# Fitting a nanobody to a DUF892 family protein

How does a binder cover a surface where carboxylates and amides lie beside hydrophobic side chains? Burial strips water from polar groups, so they need new partners, while nonpolar groups need a close fit. A largely helical site on a DUF892 family protein from Flammeovirgaceae poses this problem for a nanobody. All structures and binding outcomes here are computed predictions, not experimental measurements.

Target sequence: MKPINNLADLFIELLKNRYDSEQQQIEAFPELMEEASSTALKNAIQTSINRSKIHFKKIVTIFNSLKVDPVDDVCEGCLVMINDAWKLIRKAGNKEIKDAALITAIQHIHHYDIAGYGSLSAYAIILGYDEIAHELHEMLDEEKNLDEILKEVALNSVNKKANKEIVL

Starting nanobody: EVQLVESGGGLVQPGGSLRLSCTASGMISRIRGMGWYRQAPGNQRELAATIGSLGGTKYADSVKGRFTISRDKNTVYLQMNSLKPEDTAVYYCHLLGYIRGVGYVDYWGQGTQVTVSS

Numbering is sequential along each chain, with no antibody scheme. Replacements are always in the binder, and each mutant is built from and compared with the reference, the best design so far.

## The acidic helix and its neighbors

Binder R30, in CDR1, rests against target E27. With R30S, would the binder hold on more firmly?

Result: Yes, more firmly in the model, and this mutant becomes the reference. S30 hydrogen-bonds to E27, and the CDR2 backbone gains hydrogen bonds to target D72. Removing an arginine may ease crowding or repulsion near binder R32.

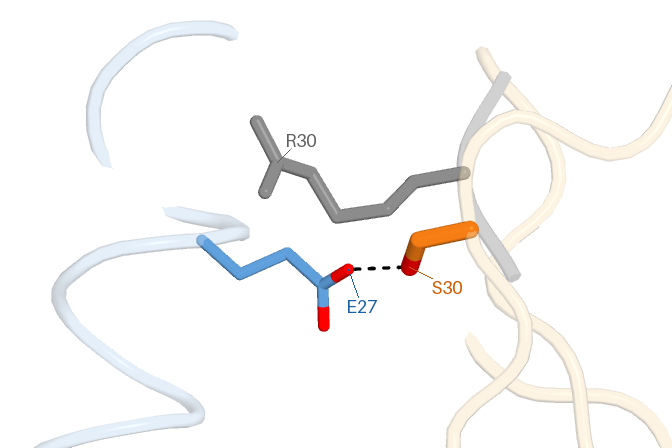
R30S beside target E27, with the old side chain gray, the new one orange and the target blue. In every panel, a dashed line is a polar contact in that particular model; only those that persist from model to model count as bonds in the text.

Binder S53 grazes target D72, while Y98 lies against target E27 and A28 and hydrogen-bonds to E31 and W86. Do S53Y and Y98W affect binding?

Result: They seem to: predicted binding weakens greatly. W98 adds packing but lacks the bond to W86, and CDR2 loses its backbone bonds to D72. Either larger side chain could be responsible.

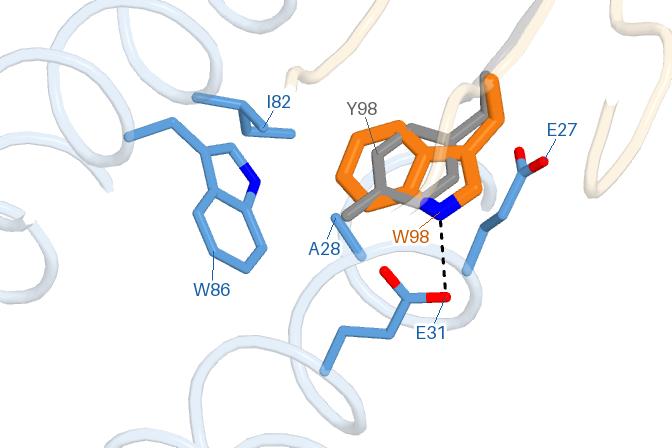
Y98W with target E31, I82 and W86.

Is Y98F alone, which removes the hydroxyl facing target E31 and W86, expected to increase affinity?

Result: No; a decrease is expected. The ring still packs, but both hydrogen bonds disappear, as do CDR2's backbone bonds to target D72. The hydroxyl probably helps seat the binder.

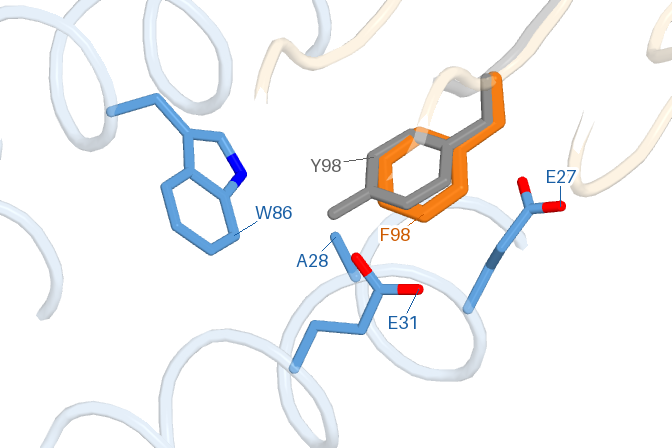
Y98F with target E27, A28, E31 and W86.

Binder G55 and G56 bond to target D72 through their backbones, and L96 touches target V74 and L79. With G55E, G56Y and L96D, would binding suffer?

Result: Yes, predicted binding suffers severely. No reliable bound arrangement emerges. Putting a carboxylate against hydrophobic residues is one plausible cause, and crowding the glycine turn is another.

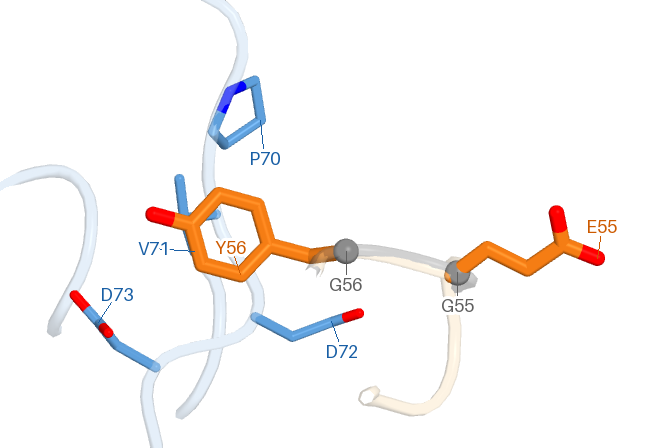
G55E and G56Y overlaid on the reference pose near target P70, V71, D72 and D73.

Binder G56 bonds to target D72, R100 pairs with target E31 and E34, and G103 skims target N83 and W86. Would G56Q, R100P and G103D give a firmer hold?

Result: No, the predicted hold is far weaker. The binder's placement is uncertain, but losing a positive charge and adding a negative one probably suits this acidic surface poorly.

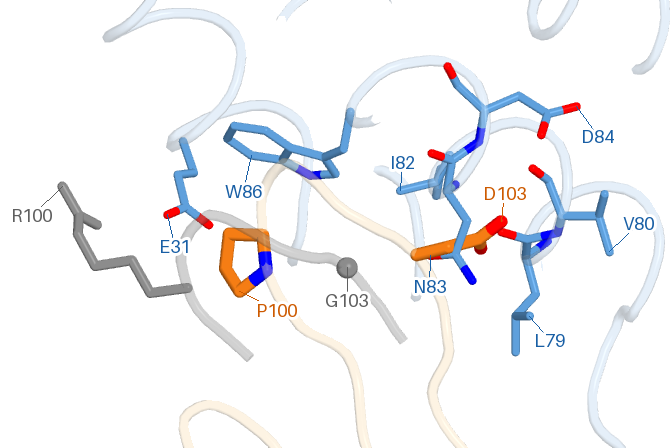
R100P and G103D overlaid on the reference pose near target E31, N83 and W86.

Binder S30 hydrogen-bonds to target E27. Does S30G affect binding?

Result: It doesn't appear to in the model, so S30 stays. Glycine hardly reaches E27, suggesting that serine's earlier benefit owes more to removing arginine than to its hydrogen bond.

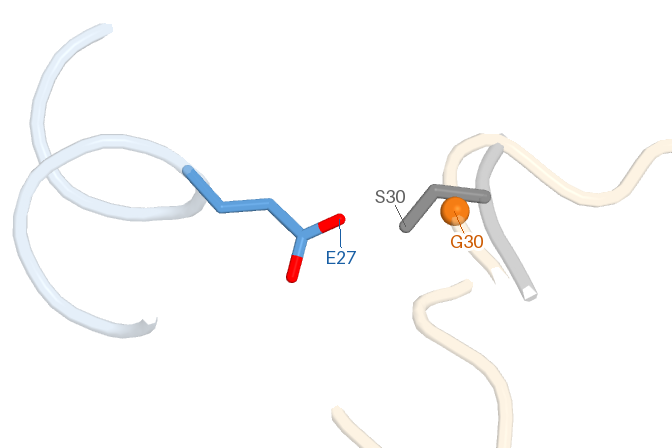
S30G beside target E27.

## Between the helices and along the loop

Binder Y104 nestles among target Q24, E27, L79 and I82, bonding to E27 and, through its backbone, to N83. Is Y104L expected to increase affinity?

Result: No; a large decrease is expected. The model finds no dependable placement. Leucine remains hydrophobic but lacks the flat ring and hydroxyl that apparently suit this partly polar niche.

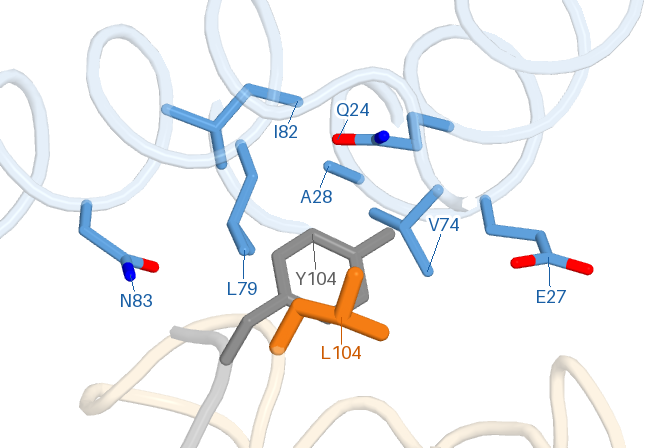
Y104L with target Q24, E27, L79 and I82.

Binder S30 bonds to target E27, R32 forms a salt bridge with target D20, and R100 pairs with target E31 and E34. With S30R, R32M and R100K, would binding suffer?

Result: Yes, predicted binding suffers greatly. The new contacts are uncertain. Methionine cannot form a salt bridge, and lysine may span two carboxylates less well than arginine, but neither effect is isolated.

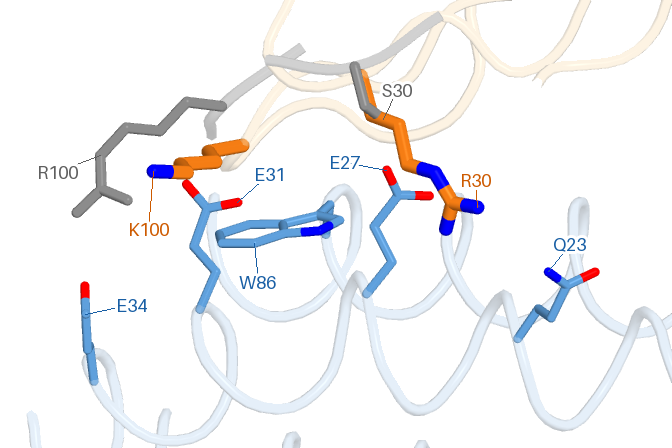
S30R and R100K overlaid on the reference pose near target E27, E31 and E34.

Binder S53 only brushes target D72. Would S53R make the hold firmer?

Result: No, the modelled hold is about as firm as before, and serine stays. R53 hydrogen-bonds to target Q23, a gain perhaps offset by the cost of restraining a flexible side chain.

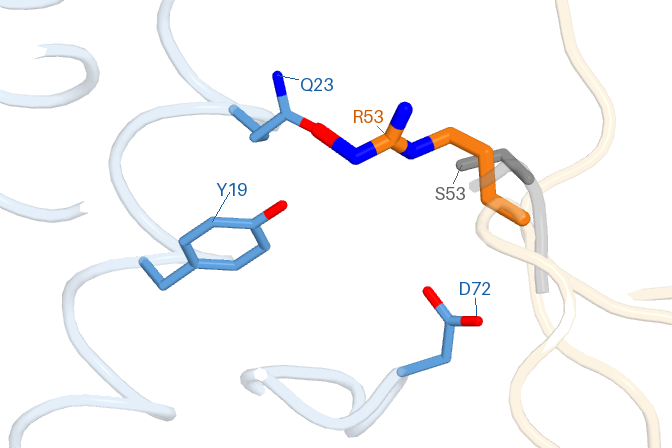
S53R with target Y19, Q23 and D72.

Binder G56 bonds to target D72, and the Y104 hydroxyl to target E27. Do G56A and Y104F affect binding?

Result: They seem to: computed binding weakens. F104 keeps most of the packing but loses the E27 bond. A56 meets target V71, while CDR2's backbone bonds to D72 vanish. Either loss could matter.

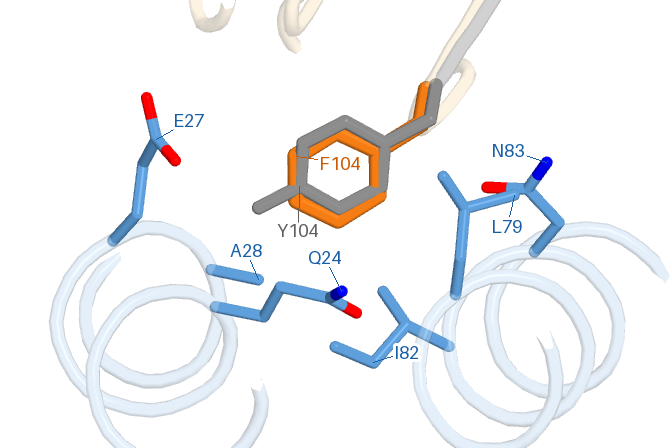
Y104F with target Q24, E27, L79 and I82.

Binder S30 bonds to target E27, and R32 pairs with target D20. Are S30R and R32H expected to increase affinity?

Result: Yes, an increase is expected, and both replacements enter the reference. H32 hydrogen-bonds to target D20 and E27 and lies against Q23 and E27. R30 again rests on E27. In CDR2, S53 bonds to target Q23 and L54 meets target F56, though backbone bonds to target D72 are lost. Compact histidine may fit between the carboxylates better and make a neighboring arginine acceptable.

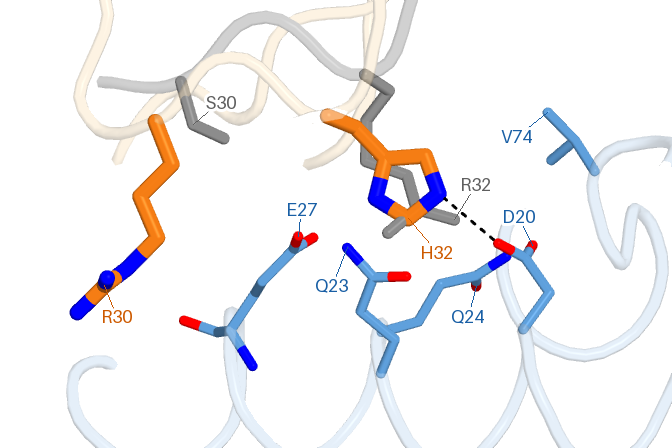
S30R and R32H with target D20, Q23 and E27.

Binder H32 now links target D20 and E27, the G101 backbone bonds to target R90, and V102 skims target N83, W86 and R90. With H32Y, G101S and V102G, would binding suffer?

Result: Yes, predicted binding suffers badly. No trustworthy complex emerges. Tyrosine may be too large for histidine's space, or moving the glycine may reshape CDR3.

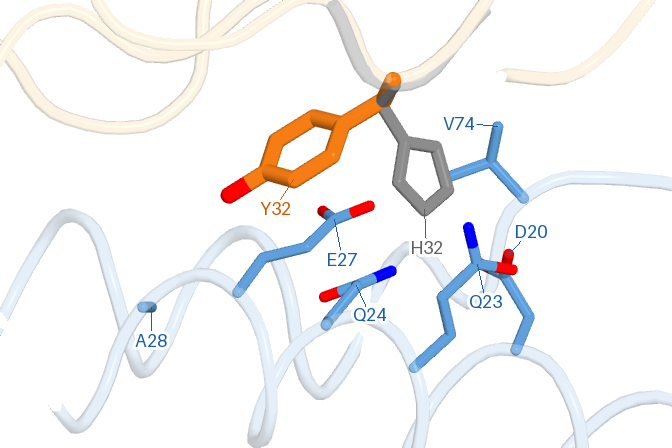
H32Y overlaid on the reference pose near target D20, Q23 and E27.

## The CDR2 and CDR3 turns

Binder G56 lightly touches target V71, as T57 does target D69 and V71. Would G56W and T57R give a firmer hold?

Result: No, the predicted hold is weaker. W56 bonds to target Y19 and covers D69, P70 and V71, while R57 finds no lasting partner. These contacts do not explain the decline.

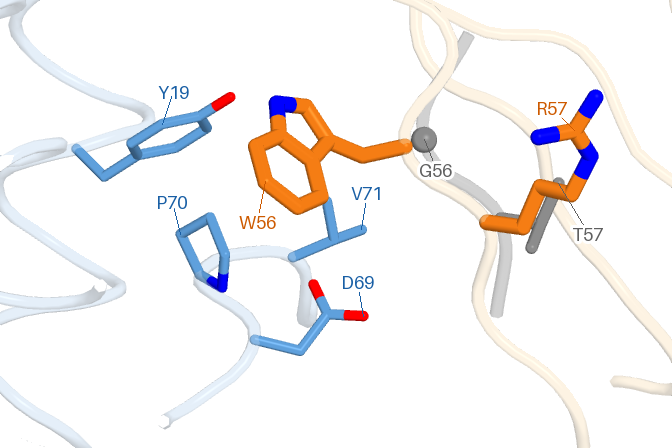
G56W and T57R with target Y19, D69, P70 and V71.

Binder S53 bonds to target Q23, V102 grazes target N83, W86 and R90, and Y104 fills the niche by target Q24, L79 and I82. Do S53Y, V102F and Y104T affect binding?

Result: They seem to: modelled binding weakens sharply. The binder cannot be placed reliably. Threonine is probably too short to stand in for tyrosine, though the added rings may also interfere.

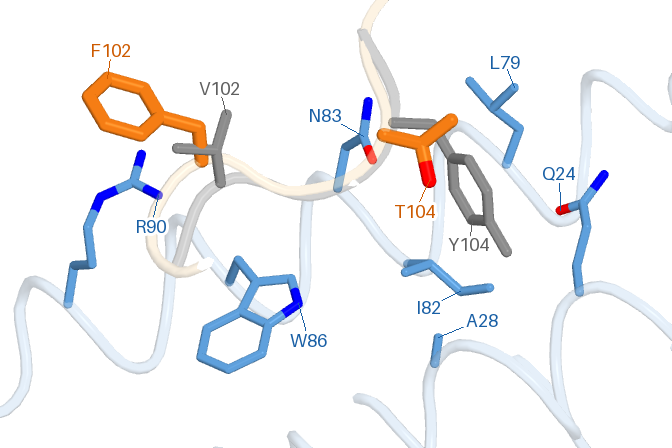
V102F and Y104T overlaid on the reference pose near target Q24, L79, W86 and R90.

Binder V102 makes only glancing contact with target N83, W86 and R90. Is V102I expected to increase affinity?

Result: No; essentially no change is expected, and valine stays. I102 merely brushes N83 and W86, so its extra carbon probably buries little surface.

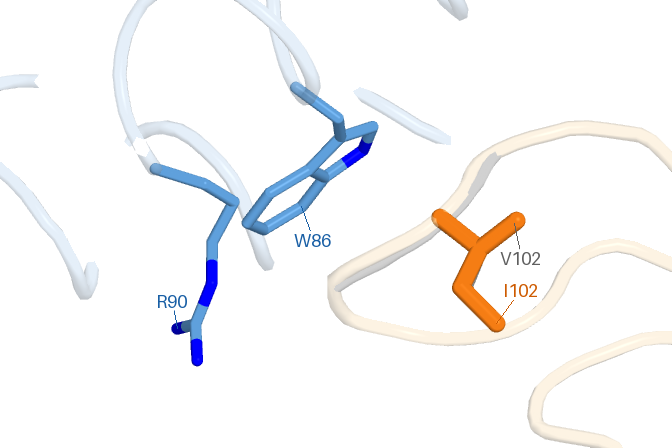
V102I beside target W86 and R90.

Binder R30 rests on target E27, G103 skims target N83 and W86, and Y104 bonds to target Q24, E27 and N83. With R30Q, G103L and Y104V, would binding suffer?

Result: Yes, predicted binding suffers. Q30 still touches E27, but the binder shifts: L103 meets target Q24 and L79, V104 has no stable contact, and K58 loses its salt bridge to target D73. Leucine may partly fill the space tyrosine leaves.

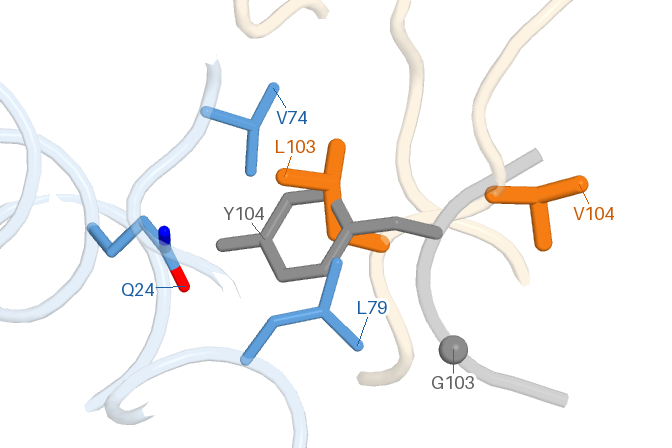
G103L and Y104V near target Q24, V74 and L79, with the old binder overlaid on the new pose.

Binder G33 has no regular partner, L54 leans on target F56, and G56 grazes target V71. Would G33S, L54Y and G56A give a firmer hold?

Result: Yes, the predicted hold is firmer, and all three are kept. Y54 lies against target Q23 and F56, and A56 fits among target Y19, P70, V71 and D72. S33 only brushes D72, but binder T50 and the backbones of G52 and T57 now bond to it, while K58 loses its salt bridge there. Together the replacements appear to seat CDR2 more closely, though none can be credited alone.

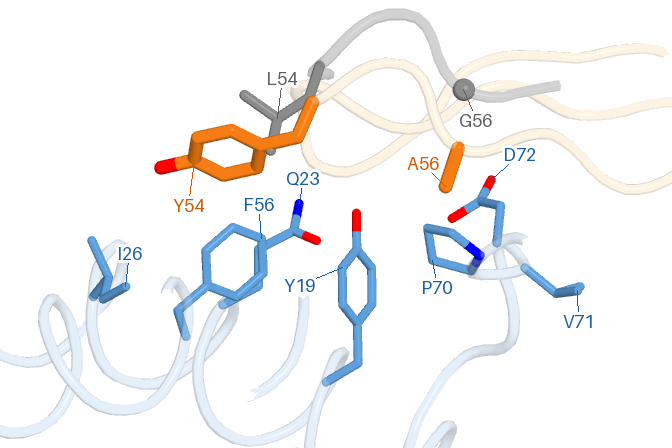
L54Y and G56A with target Y19, Q23, F56, V71 and D72.

## The whole interface

The best design carries R32H, G33S, L54Y and G56A, with position 30 back at arginine. It is predicted to bind far better than the start, with a confidently modelled interface.

Final nanobody: EVQLVESGGGLVQPGGSLRLSCTASGMISRIHSMGWYRQAPGNQRELAATIGSYGATKYADSVKGRFTISRDKNTVYLQMNSLKPEDTAVYYCHLLGYIRGVGYVDYWGQGTQVTVSS

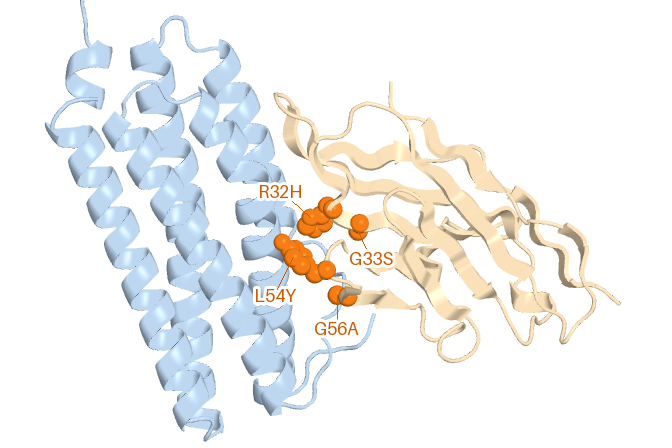
The final complex, with the target pale blue, the binder pale orange and side chains that differ from the start as orange spheres.

The predictions favor rings that both pack and hydrogen-bond. Single replacements support binder Y98, whose hydroxyl reaches target W86, and Y104, which joins target E27 to the hydrophobic L79 and I82. Combined replacements support H32 between target D20 and E27, Y54 against target F56, and a small A56 that lets CDR2 approach target D72.

The favored design also keeps hydrophobic L96 against target V74 and L79, and positive K58 and R100 beside target carboxylates, although none is tested alone. Binder positions 30, 53 and 102 tolerate some variation.

The predictions argue against removing the hydroxyl at 98 or the ring at 104. Less certainly, because these replacements come in groups, they also discourage bulky residues at 56, tyrosine at 32 or 53, and new negative charges facing this acidic site.